Antibody Fv substitutions against a DUF2283 protein

The target was the DUF2283 domain-containing protein of Faecalibaculum rodentium.

Target sequence: MLSIKNPKIDYDSTYDVLYVRLNDSTNVYGDEEPDNLVFFRDLDTDEFVGITIMDYLHMLKTGDSRLSSVPANIDLSAINKSLNLRA

Starting Fv, with heavy (HC) and light (LC) chains each numbered sequentially: VH: EVQLLESGPGLVKPSQTLSLTCTVSGGSISRGIYDWSWIRQHPGKGLEWIGYIFPRRGTDYNPSLKSRVAMSVDTSKNQFSLTLSSVTAADTAVYYCARRIPLFRIFDIWGQGTLVTVSS VL: DIQMTQSPSSLSASVGDRVTIACRASQSISDDLNWYQQKPGKAPKLLIYAASSLQSGVPSRFSGSGSGTDFTLTISSVRPEDFATYFCQQSYTYPATFGQGTKVDIK

The two are predicted to dock like this:
């Protein structure tokens, strides 16, 4: 189970990309599964570092099932509210 | 260990098309995990970002070069490429390919660079 | 485009000196500022990202500060291997843009 320690949330409205970073390790590898969701983990510990979600607002508006792959400990509803994003 | 290597002609005549290829080893470009860039450095001067390519999504180019630039990916060869049309002496530079980690917005791995001279 | 202006364009320092390099953005870029080191004939190497975060493997004598439009790279006690050119780069918006560079030479 992943834990949230020091989340940093950033939304690029120009390219519709949501970035959620849970720790500051840059020693990472990424895995895109499903398409448009990139999971980053620490190379040494496999601890979850963060997620990139491309076409984020579009996925919210269309109810894209890929959003169900986001780890449960990342509260997308809270993130949307804090960023003033509506589905 | 991921490594990037630029290849292509070092000399190009004015008005022709410059073509470069970046070969990625030690990792796959097909997954869309990272995005891939071309960056150039004019002699004795600063760096200029040319564009990103996002495998299976598309490209984004520097507006100053957009009308002359195209980038592509060949996943079977684990390569990405740059073409720059209608070159002039102002396009003489060292061309780098680089990997970007979108989550941190950093260029974390660079190729060694290749000098391209545009001369008659 | 966001223009990045570095100062000075060059400086001379002795081993052990404190070196400070400035970078100014033409508009606010929050903390989306990276610093790179480049030695002759080599590709740039990332030192600092997000204005102040030290890249893995980079010595602690390097530090960065600033937010908004004004940023600083500091080398607390310069070493022989630090004589190089340093570039700032904003990652706030497209196109990514770089400063013109600051060459640090041995005195």
């Amino acid at each position: 189970m992943l834990s949230i320690k020091n989340p940093k949330i950033d939304y690029d409205s120009t390219y519709d990309v949501l970035y959620v970073r849970l720790n500051d390790s840059t020693n990472v590898y990424g895995d895109e599964e499903p398409d448009n969701l990139v999971f980053f983990r620490d190379l040494d510990t496999d601890e979850f570092v963060g997620i990139t979600i491309m076409d984020y607002l579009h996925m919210l508006k269309t109810g894209d099932s890929r959003l169900s792959s986001v780890p449960a400990n990342i509260d997308l509803s809270a993130i949307n509210k804090s960023l003033n994003l509506r589905a | 260990e991921v490594q990037l290597l630029e290849s292509g002609p070092g000399l190009v005549k004015p008005s022709q098309t410059l073509s470069l290829t970046c070969t990625v080893s030690g990792g796959s470009i097909s997954r869309g995990i990272y995005d891939w860039s071309w960056i150039r450095q004019h002699p004795g001067k600063g760096l200029e970002w040319i564009g990103y390519i996002f495998p299976r999504r598309g490209t984004d180019y520097n507006p100053s070069l957009k009308s002359r630039v195209a980038m592509s990916v060949d996943t079977s060869k684990n390569q990405f490429s740059l073409t720059l049309s209608s070159v002039t002496a102002a396009d003489t530079a060292v061309y780098y390919c680089a990997r970007r980690i979108p989550l941190f917005r950093i260029f974390d791995i660079w190729g060694q660079g290749t000098l391209v001279t545009v001369s008659s | 485009d966001i223009q990045m202006t570095q100062s000075p364009s060059s400086l001379s320092a002795s081993v052990g000196d404190r070196v400070t390099i400035a970078c100014r953005a033409s508009q606010s870029i929050s903390d989306d500022l990276n610093w790179y080191q480049q030695k002759p004939g080599k590709a740039p190497k990332l030192l600092i990202y997000a204005a102040s975060s030290l890249q893995s493997g980079v010595p602690s004598r390097f530090s960065g500060s600033g937010s908004g439009t004004d940023f600083t790279l500091t080398i607390s006690s310069v070493r022989p291997e630090d004589f190089a050119t340093y570039f700032c780069q904003q990652s706030y918006t497209y196109p990514a843009t770089f400063g013109q560079g600051t060459k640090v030479d041995i005195k």

All structures and binding effects were predicted, not measured, and could be mistaken.

With HC I33E/D60T and LC D32Y, the binder was predicted to bind more tightly than the starting Fv. HC Thr60 in CDR-H2 hydrogen-bonded to target Tyr15, which the aspartate had only grazed, a plausible source of the gain. HC Glu33 in CDR-H1 kept the packing on target Val38 and Phe40 but lost Gly30 and sat near the like-charged Glu32. LC Tyr32 just reached target Asp10. This mutant became the working design.

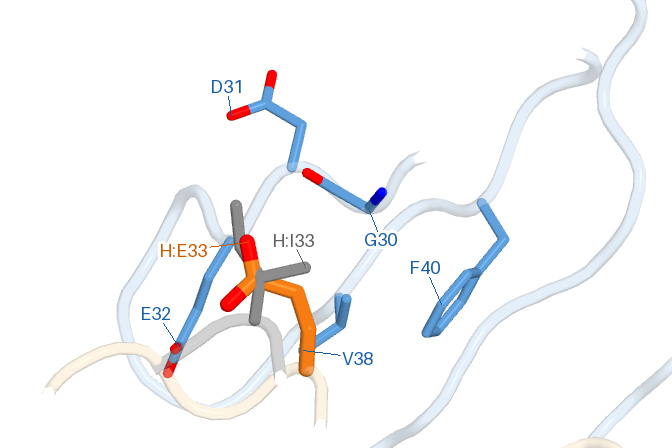
HC I33E, with the old side chain gray, the new one orange, and target Gly30, Glu32, Val38 and Phe40 blue. Here and below, any dashes link polar atoms that lie close in one sampled model; the text counts only contacts that most of the models share.

With HC T60L/L103T and LC Y32K in place, the binder was predicted to fall far short of the working design. No reliable pose emerged. Leucine could not reproduce the side-chain hydrogen bonding of HC Thr60, and threonine was perhaps too small to replace HC Leu103 of CDR-H3 against target Tyr19, Arg21 and Phe40.

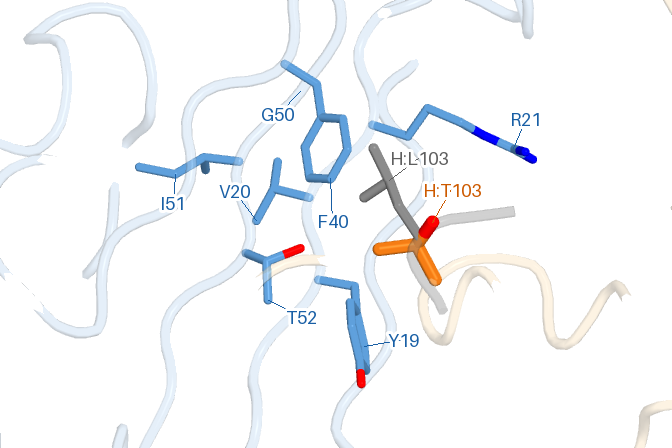
HC L103T laid onto the earlier pose, beside target Tyr19, Arg21 and Phe40.

HC R57P with LC S56T/Y94G was computed to be worse than the working design. HC Arg57 in CDR-H2 had hydrogen-bonded to the target Tyr15 backbone and formed a salt bridge with Asp55; proline could do neither, which probably mattered. LC Gly94 lost faint contacts with target Asp12 and Tyr15, while LC Thr56 stayed peripheral.

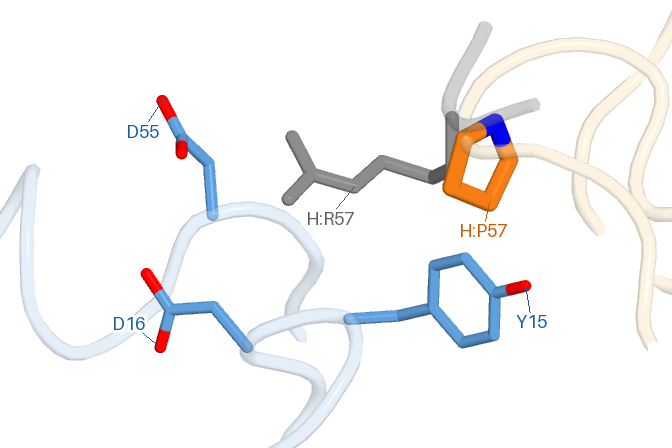
HC R57P with target Tyr15, Asp16 and Asp55.

The predicted effect of HC F54M with LC Y32R was a large reduction in binding. HC Phe54 in CDR-H2 had rested against target Tyr15 and Met54, and LC Tyr32 had brushed Asp10. Both rings were gone, but without a dependable pose the cause remained unclear.

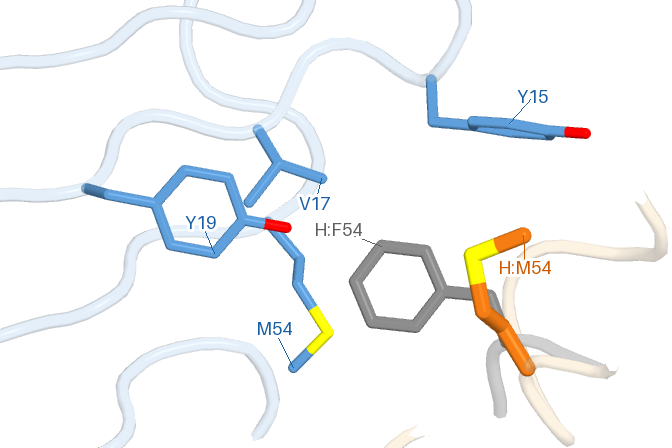
HC F54M with target Tyr15, Val17, Tyr19 and Met54.

With HC L103Y and LC Y94S, the binder was expected to bind far less tightly. It could not be placed with confidence. The site of HC Leu103, among target Tyr19, Arg21 and Phe40, may not have accommodated a larger ring with a hydroxyl, though LC Tyr94 changed too.

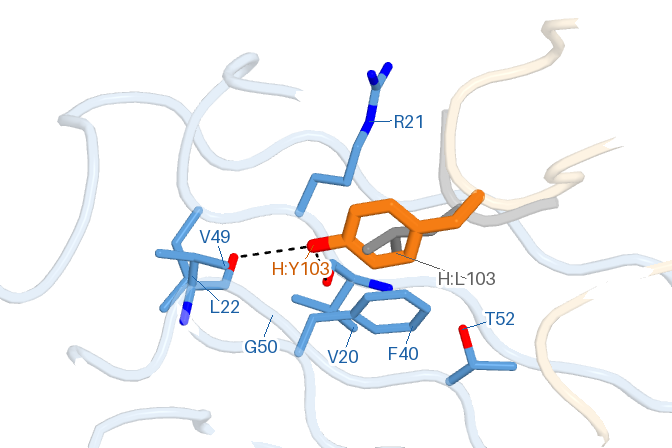
HC L103Y with target Arg21, Phe40 and Gly50.

With HC G32W/R57K in place, the binder was predicted to underperform the working design. HC Lys57 retained arginine's bonds to target Tyr15 and Asp55. HC Trp32 in CDR-H1 spread over target Glu32, Asn36, Val38 and Met54 and hydrogen-bonded to Glu32, replacing glycine's backbone bond. These richer contacts did not explain the decline.

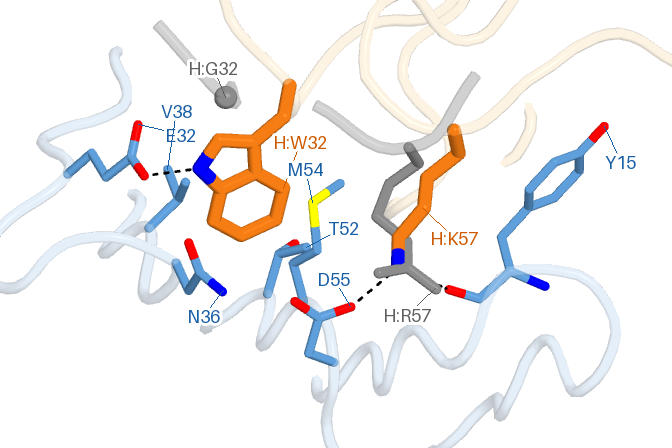
HC G32W/R57K with target Tyr15, Glu32, Val38, Met54 and Asp55.

HC Y52H/I101P was computed to be far worse than the working design, and its placement was uncertain. HC Tyr52 had leaned on target Tyr15, while HC Ile101 had only skimmed Phe40. Histidine may have covered Tyr15 less well, or proline may have distorted CDR-H3.

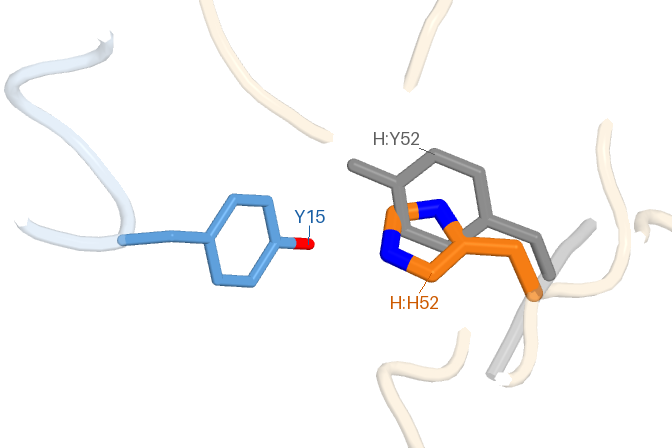
HC Y52H with target Tyr15.

The modelled effect of HC R31I/P55N was a large drop in binding, with no trustworthy pose. HC Arg31 had lain loosely along target Gly30 to Glu32, and HC Pro55 had made no lasting contact. The contacts explained little; the proline might have supported the shape of CDR-H2.

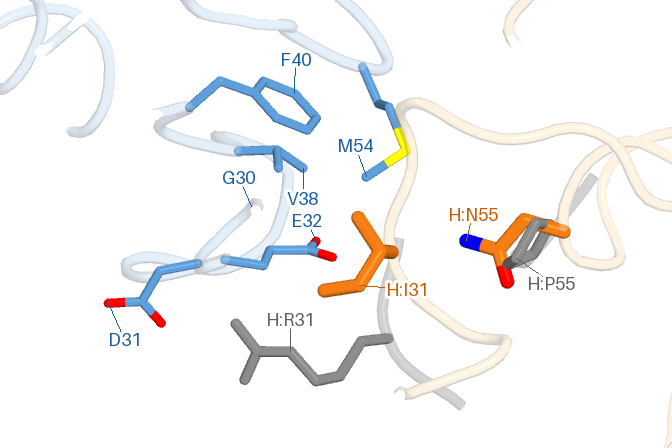
HC R31I/P55N with target Gly30, Asp31, Glu32 and Met54.

With HC G32L/E33D/P102G, the binder was predicted to bind about as tightly as the working design, and the mutant was not kept. HC Leu32 traded the backbone bond to target Glu32 for packing on Gly30, HC Asp33 moved from Phe40 to Met54, and HC Gly102 nearly lost Tyr19. New packing of HC Tyr34 on target Phe40 may have compensated.

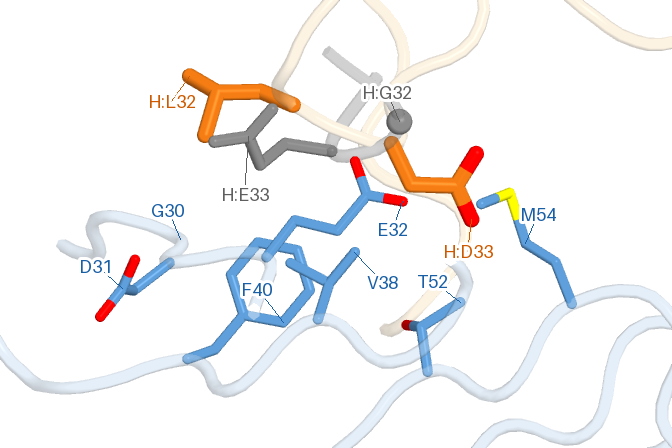
HC G32L/E33D with target Gly30, Glu32, Val38, Phe40 and Met54.

With HC G32L/I101F in place, the binder was predicted to outbind the working design, which it replaced. HC Leu32 gave up glycine's backbone bond but settled against target Glu32, Asn36, Val38 and Met54. HC Phe101 reached target Val28 and Phe40, so added nonpolar packing from either substitution probably helped. HC Glu33 also cleared target Glu32, and LC Ser53 gained a hydrogen bond to target Asp24.

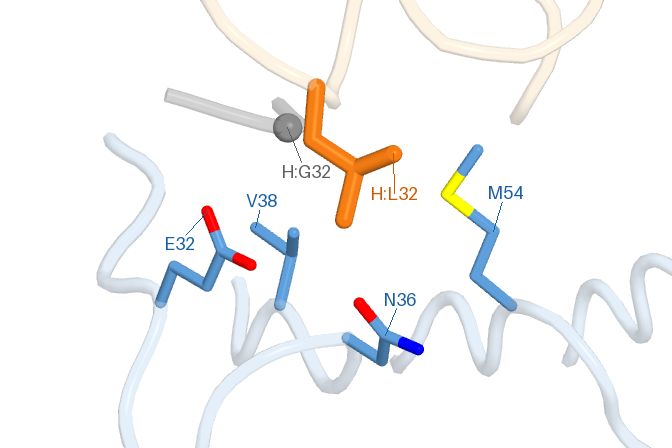
HC G32L with target Glu32, Asn36, Val38 and Met54.

HC E33D/R56G/R105K was computed to be worse than the new working design. Glycine removed the salt bridge from HC Arg56 to target Glu32, while HC Asp33 brought negative charge near that glutamate and lost target Val38. HC Lys105 still paired with target Asp10, so poorer charge matching around Glu32 seemed the likelier cause, despite a new bridge there from HC Arg31.

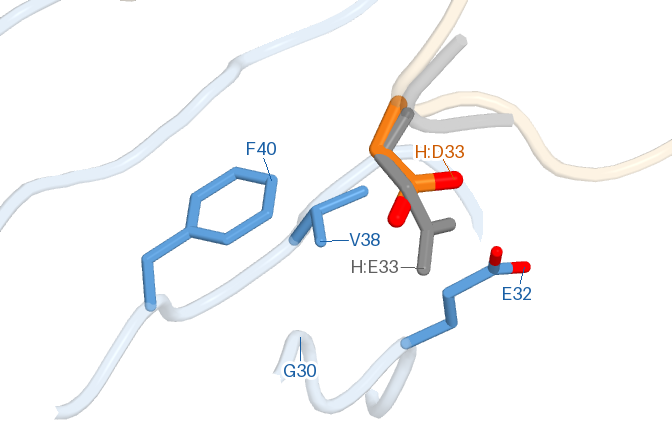
HC E33D with target Glu32, Val38 and Phe40.

The predicted effect of HC F104V/R105T with LC S56T was a reduction in binding. HC Phe104 had spanned target Arg21 and the loop from Asp24 to Thr26, whereas valine reached only Thr26. The short, neutral HC Thr105 lost the salt bridge to target Asp10. These losses probably outweighed new hydrogen bonds from LC Tyr32 and Tyr49; LC Thr56 again stayed at the edge.

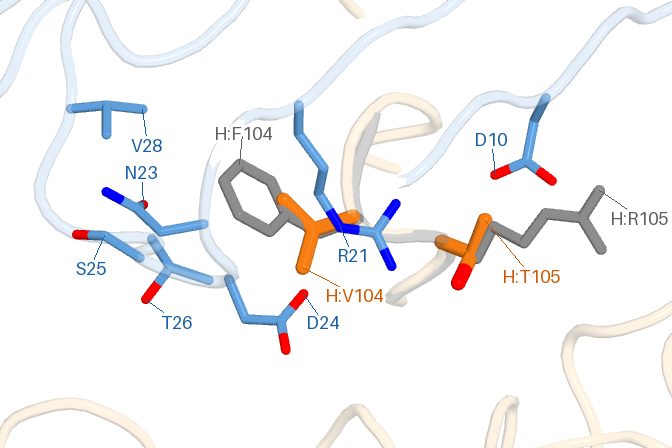
HC F104V/R105T with target Asp10, Arg21, Asp24 and Thr26.

With HC T59G/L103G, the binder was expected to bind far less tightly. It adopted a different pose, in which HC Gly59 lacked the backbone bond to target Tyr15 and HC Gly103 merely brushed Tyr15 and Val17. Removing the leucine from target Tyr19, Arg21 and Phe40 may have unseated CDR-H3, and both glycines could have loosened their loops.

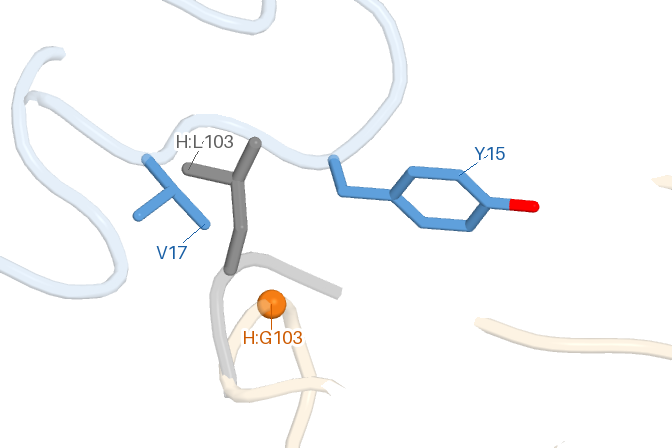
HC L103G, with the old binder laid onto the new pose, beside target Tyr15 and Val17.

With HC R31Y and LC S53D in place, the binder was predicted to trail the working design by a wide margin. HC Tyr31 lost arginine's hydrogen bond to the target Gly30 backbone. In CDR-L2, LC Asp53 replaced serine's hydrogen bond to target Asp24 with a nearby like charge, which was probably repulsive.

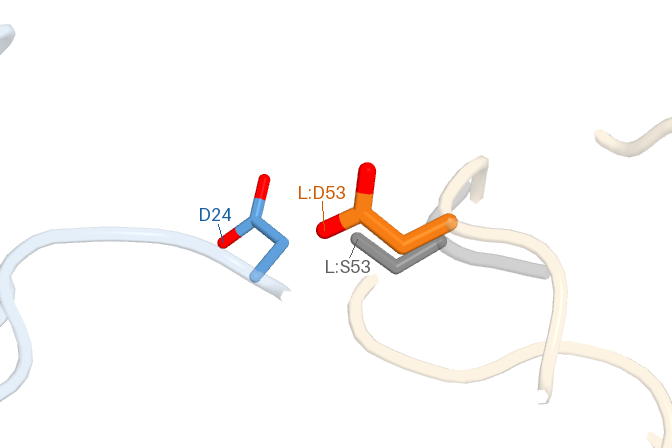
LC S53D with target Asp24.

HC F101Y/P102Y with LC S56P was computed to be far worse than the working design. HC Tyr101 left target Phe40 and hydrogen-bonded to the Thr26 and Val28 backbone, HC Tyr102 kept Tyr19 and added Thr52, and LC Pro56 stayed marginal. The added bulk may have caused the accompanying shift in pose, which cost HC Leu32 its packing on target Met54 and HC Arg57 its packing on Tyr15.

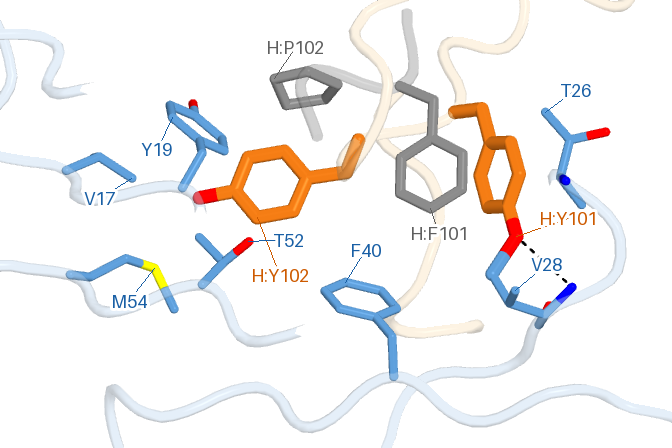
HC F101Y/P102Y with target Tyr19, Thr26, Val28, Phe40 and Thr52.

The predicted effect of HC P102M with LC Y49V was roughly neutral, and the working design stood. Methionine lay against target Tyr19 as proline had. In the framework, LC Val49 lost tyrosine's bond to the target Asp24 backbone and most of its packing. Gains elsewhere, including HC Phe104 against target Val28, may have offset this.

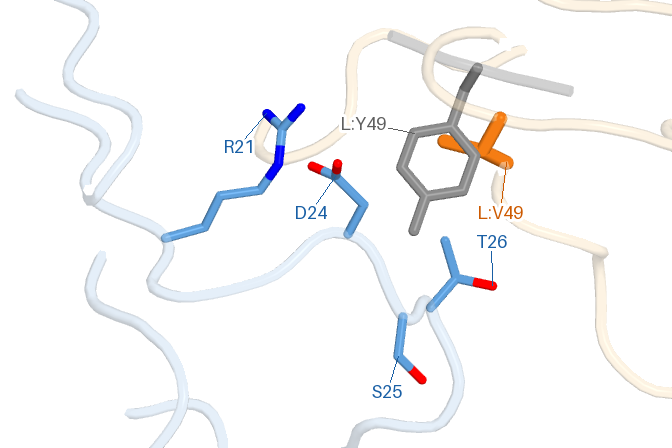
LC Y49V with target Arg21, Asp24 and Thr26.

With HC F54L and LC S91D, the binder was predicted to bind more tightly, and this mutant became the working design. HC Phe54 by then only grazed target Tyr19, whereas the branched, nonpolar leucine fitted against Tyr15. LC residue 91 in CDR-L3 made no lasting target contact before or after, though LC Tyr32 gained packing on target Lys8. Either substitution could have contributed.

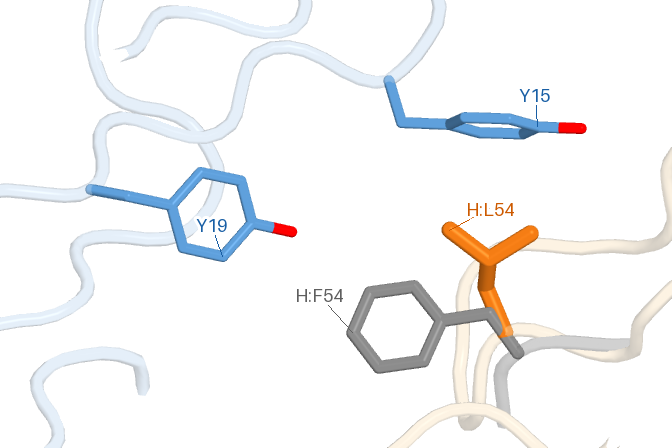
HC F54L with target Tyr15 and Tyr19.

With HC I29V/R105K in place, the binder was predicted to roughly match the working design, and the mutant was not kept. HC residue 29 stayed off the target. HC Lys105 preserved arginine's packing and salt bridge with target Asp10, suggesting that either long, positive side chain would serve.

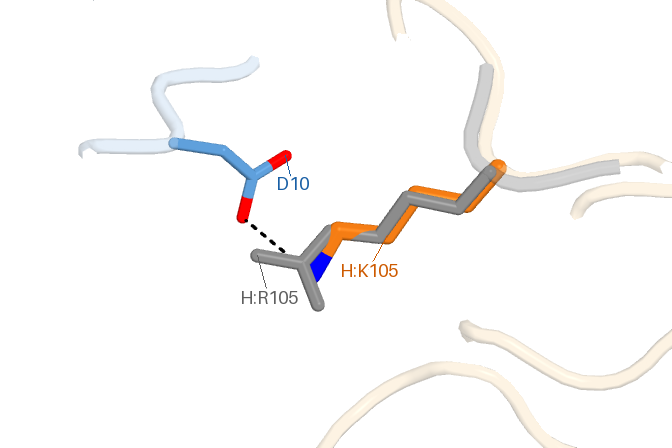
HC R105K with target Asp10.

The best design carried HC G32L/I33E/F54L/D60T/I101F and LC D32Y/S91D. It was predicted to bind far better than the starting Fv, with a confidently modelled interface.

Final Fv: VH: EVQLLESGPGLVKPSQTLSLTCTVSGGSISRLEYDWSWIRQHPGKGLEWIGYILPRRGTTYNPSLKSRVAMSVDTSKNQFSLTLSSVTAADTAVYYCARRFPLFRIFDIWGQGTLVTVSS VL: DIQMTQSPSSLSASVGDRVTIACRASQSISDYLNWYQQKPGKAPKLLIYAASSLQSGVPSRFSGSGSGTDFTLTISSVRPEDFATYFCQQDYTYPATFGQGTKVDIK

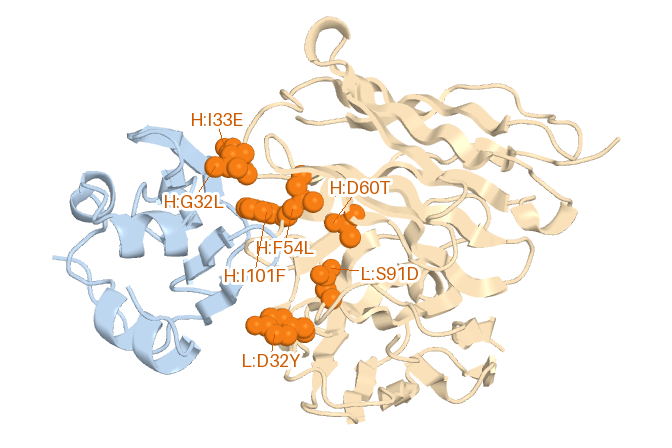
The final complex, with the target pale blue, the binder pale orange and the substituted side chains as orange spheres.

The predictions favored a nonpolar CDR-H3, with HC Phe101 on target Val28 and Phe40, HC Leu103 among Tyr19, Arg21 and Phe40, and HC Phe104 across the Asp24 to Thr26 loop. They also favored leucine at HC 32, against target Val38 and Met54, and both packing and hydrogen bonding at target Tyr15, supplied by HC Leu54, Arg57 and Thr60. Around these, the preferred design paired opposite charges: HC Arg56 with target Glu32, arginine or lysine at HC 105 with target Asp10, and LC Asp31 with target Lys8.

Because substitutions always came in groups, the warnings were inferences. The predictions disfavored mutants that put threonine, tyrosine or glycine at HC 103, shrank HC Phe104, placed proline at HC 57 or 101, or placed tyrosines at both HC 101 and 102. They also disfavored those that removed the positive charge at HC 31, 56 or 105, or set an acid at LC 53 beside target Asp24.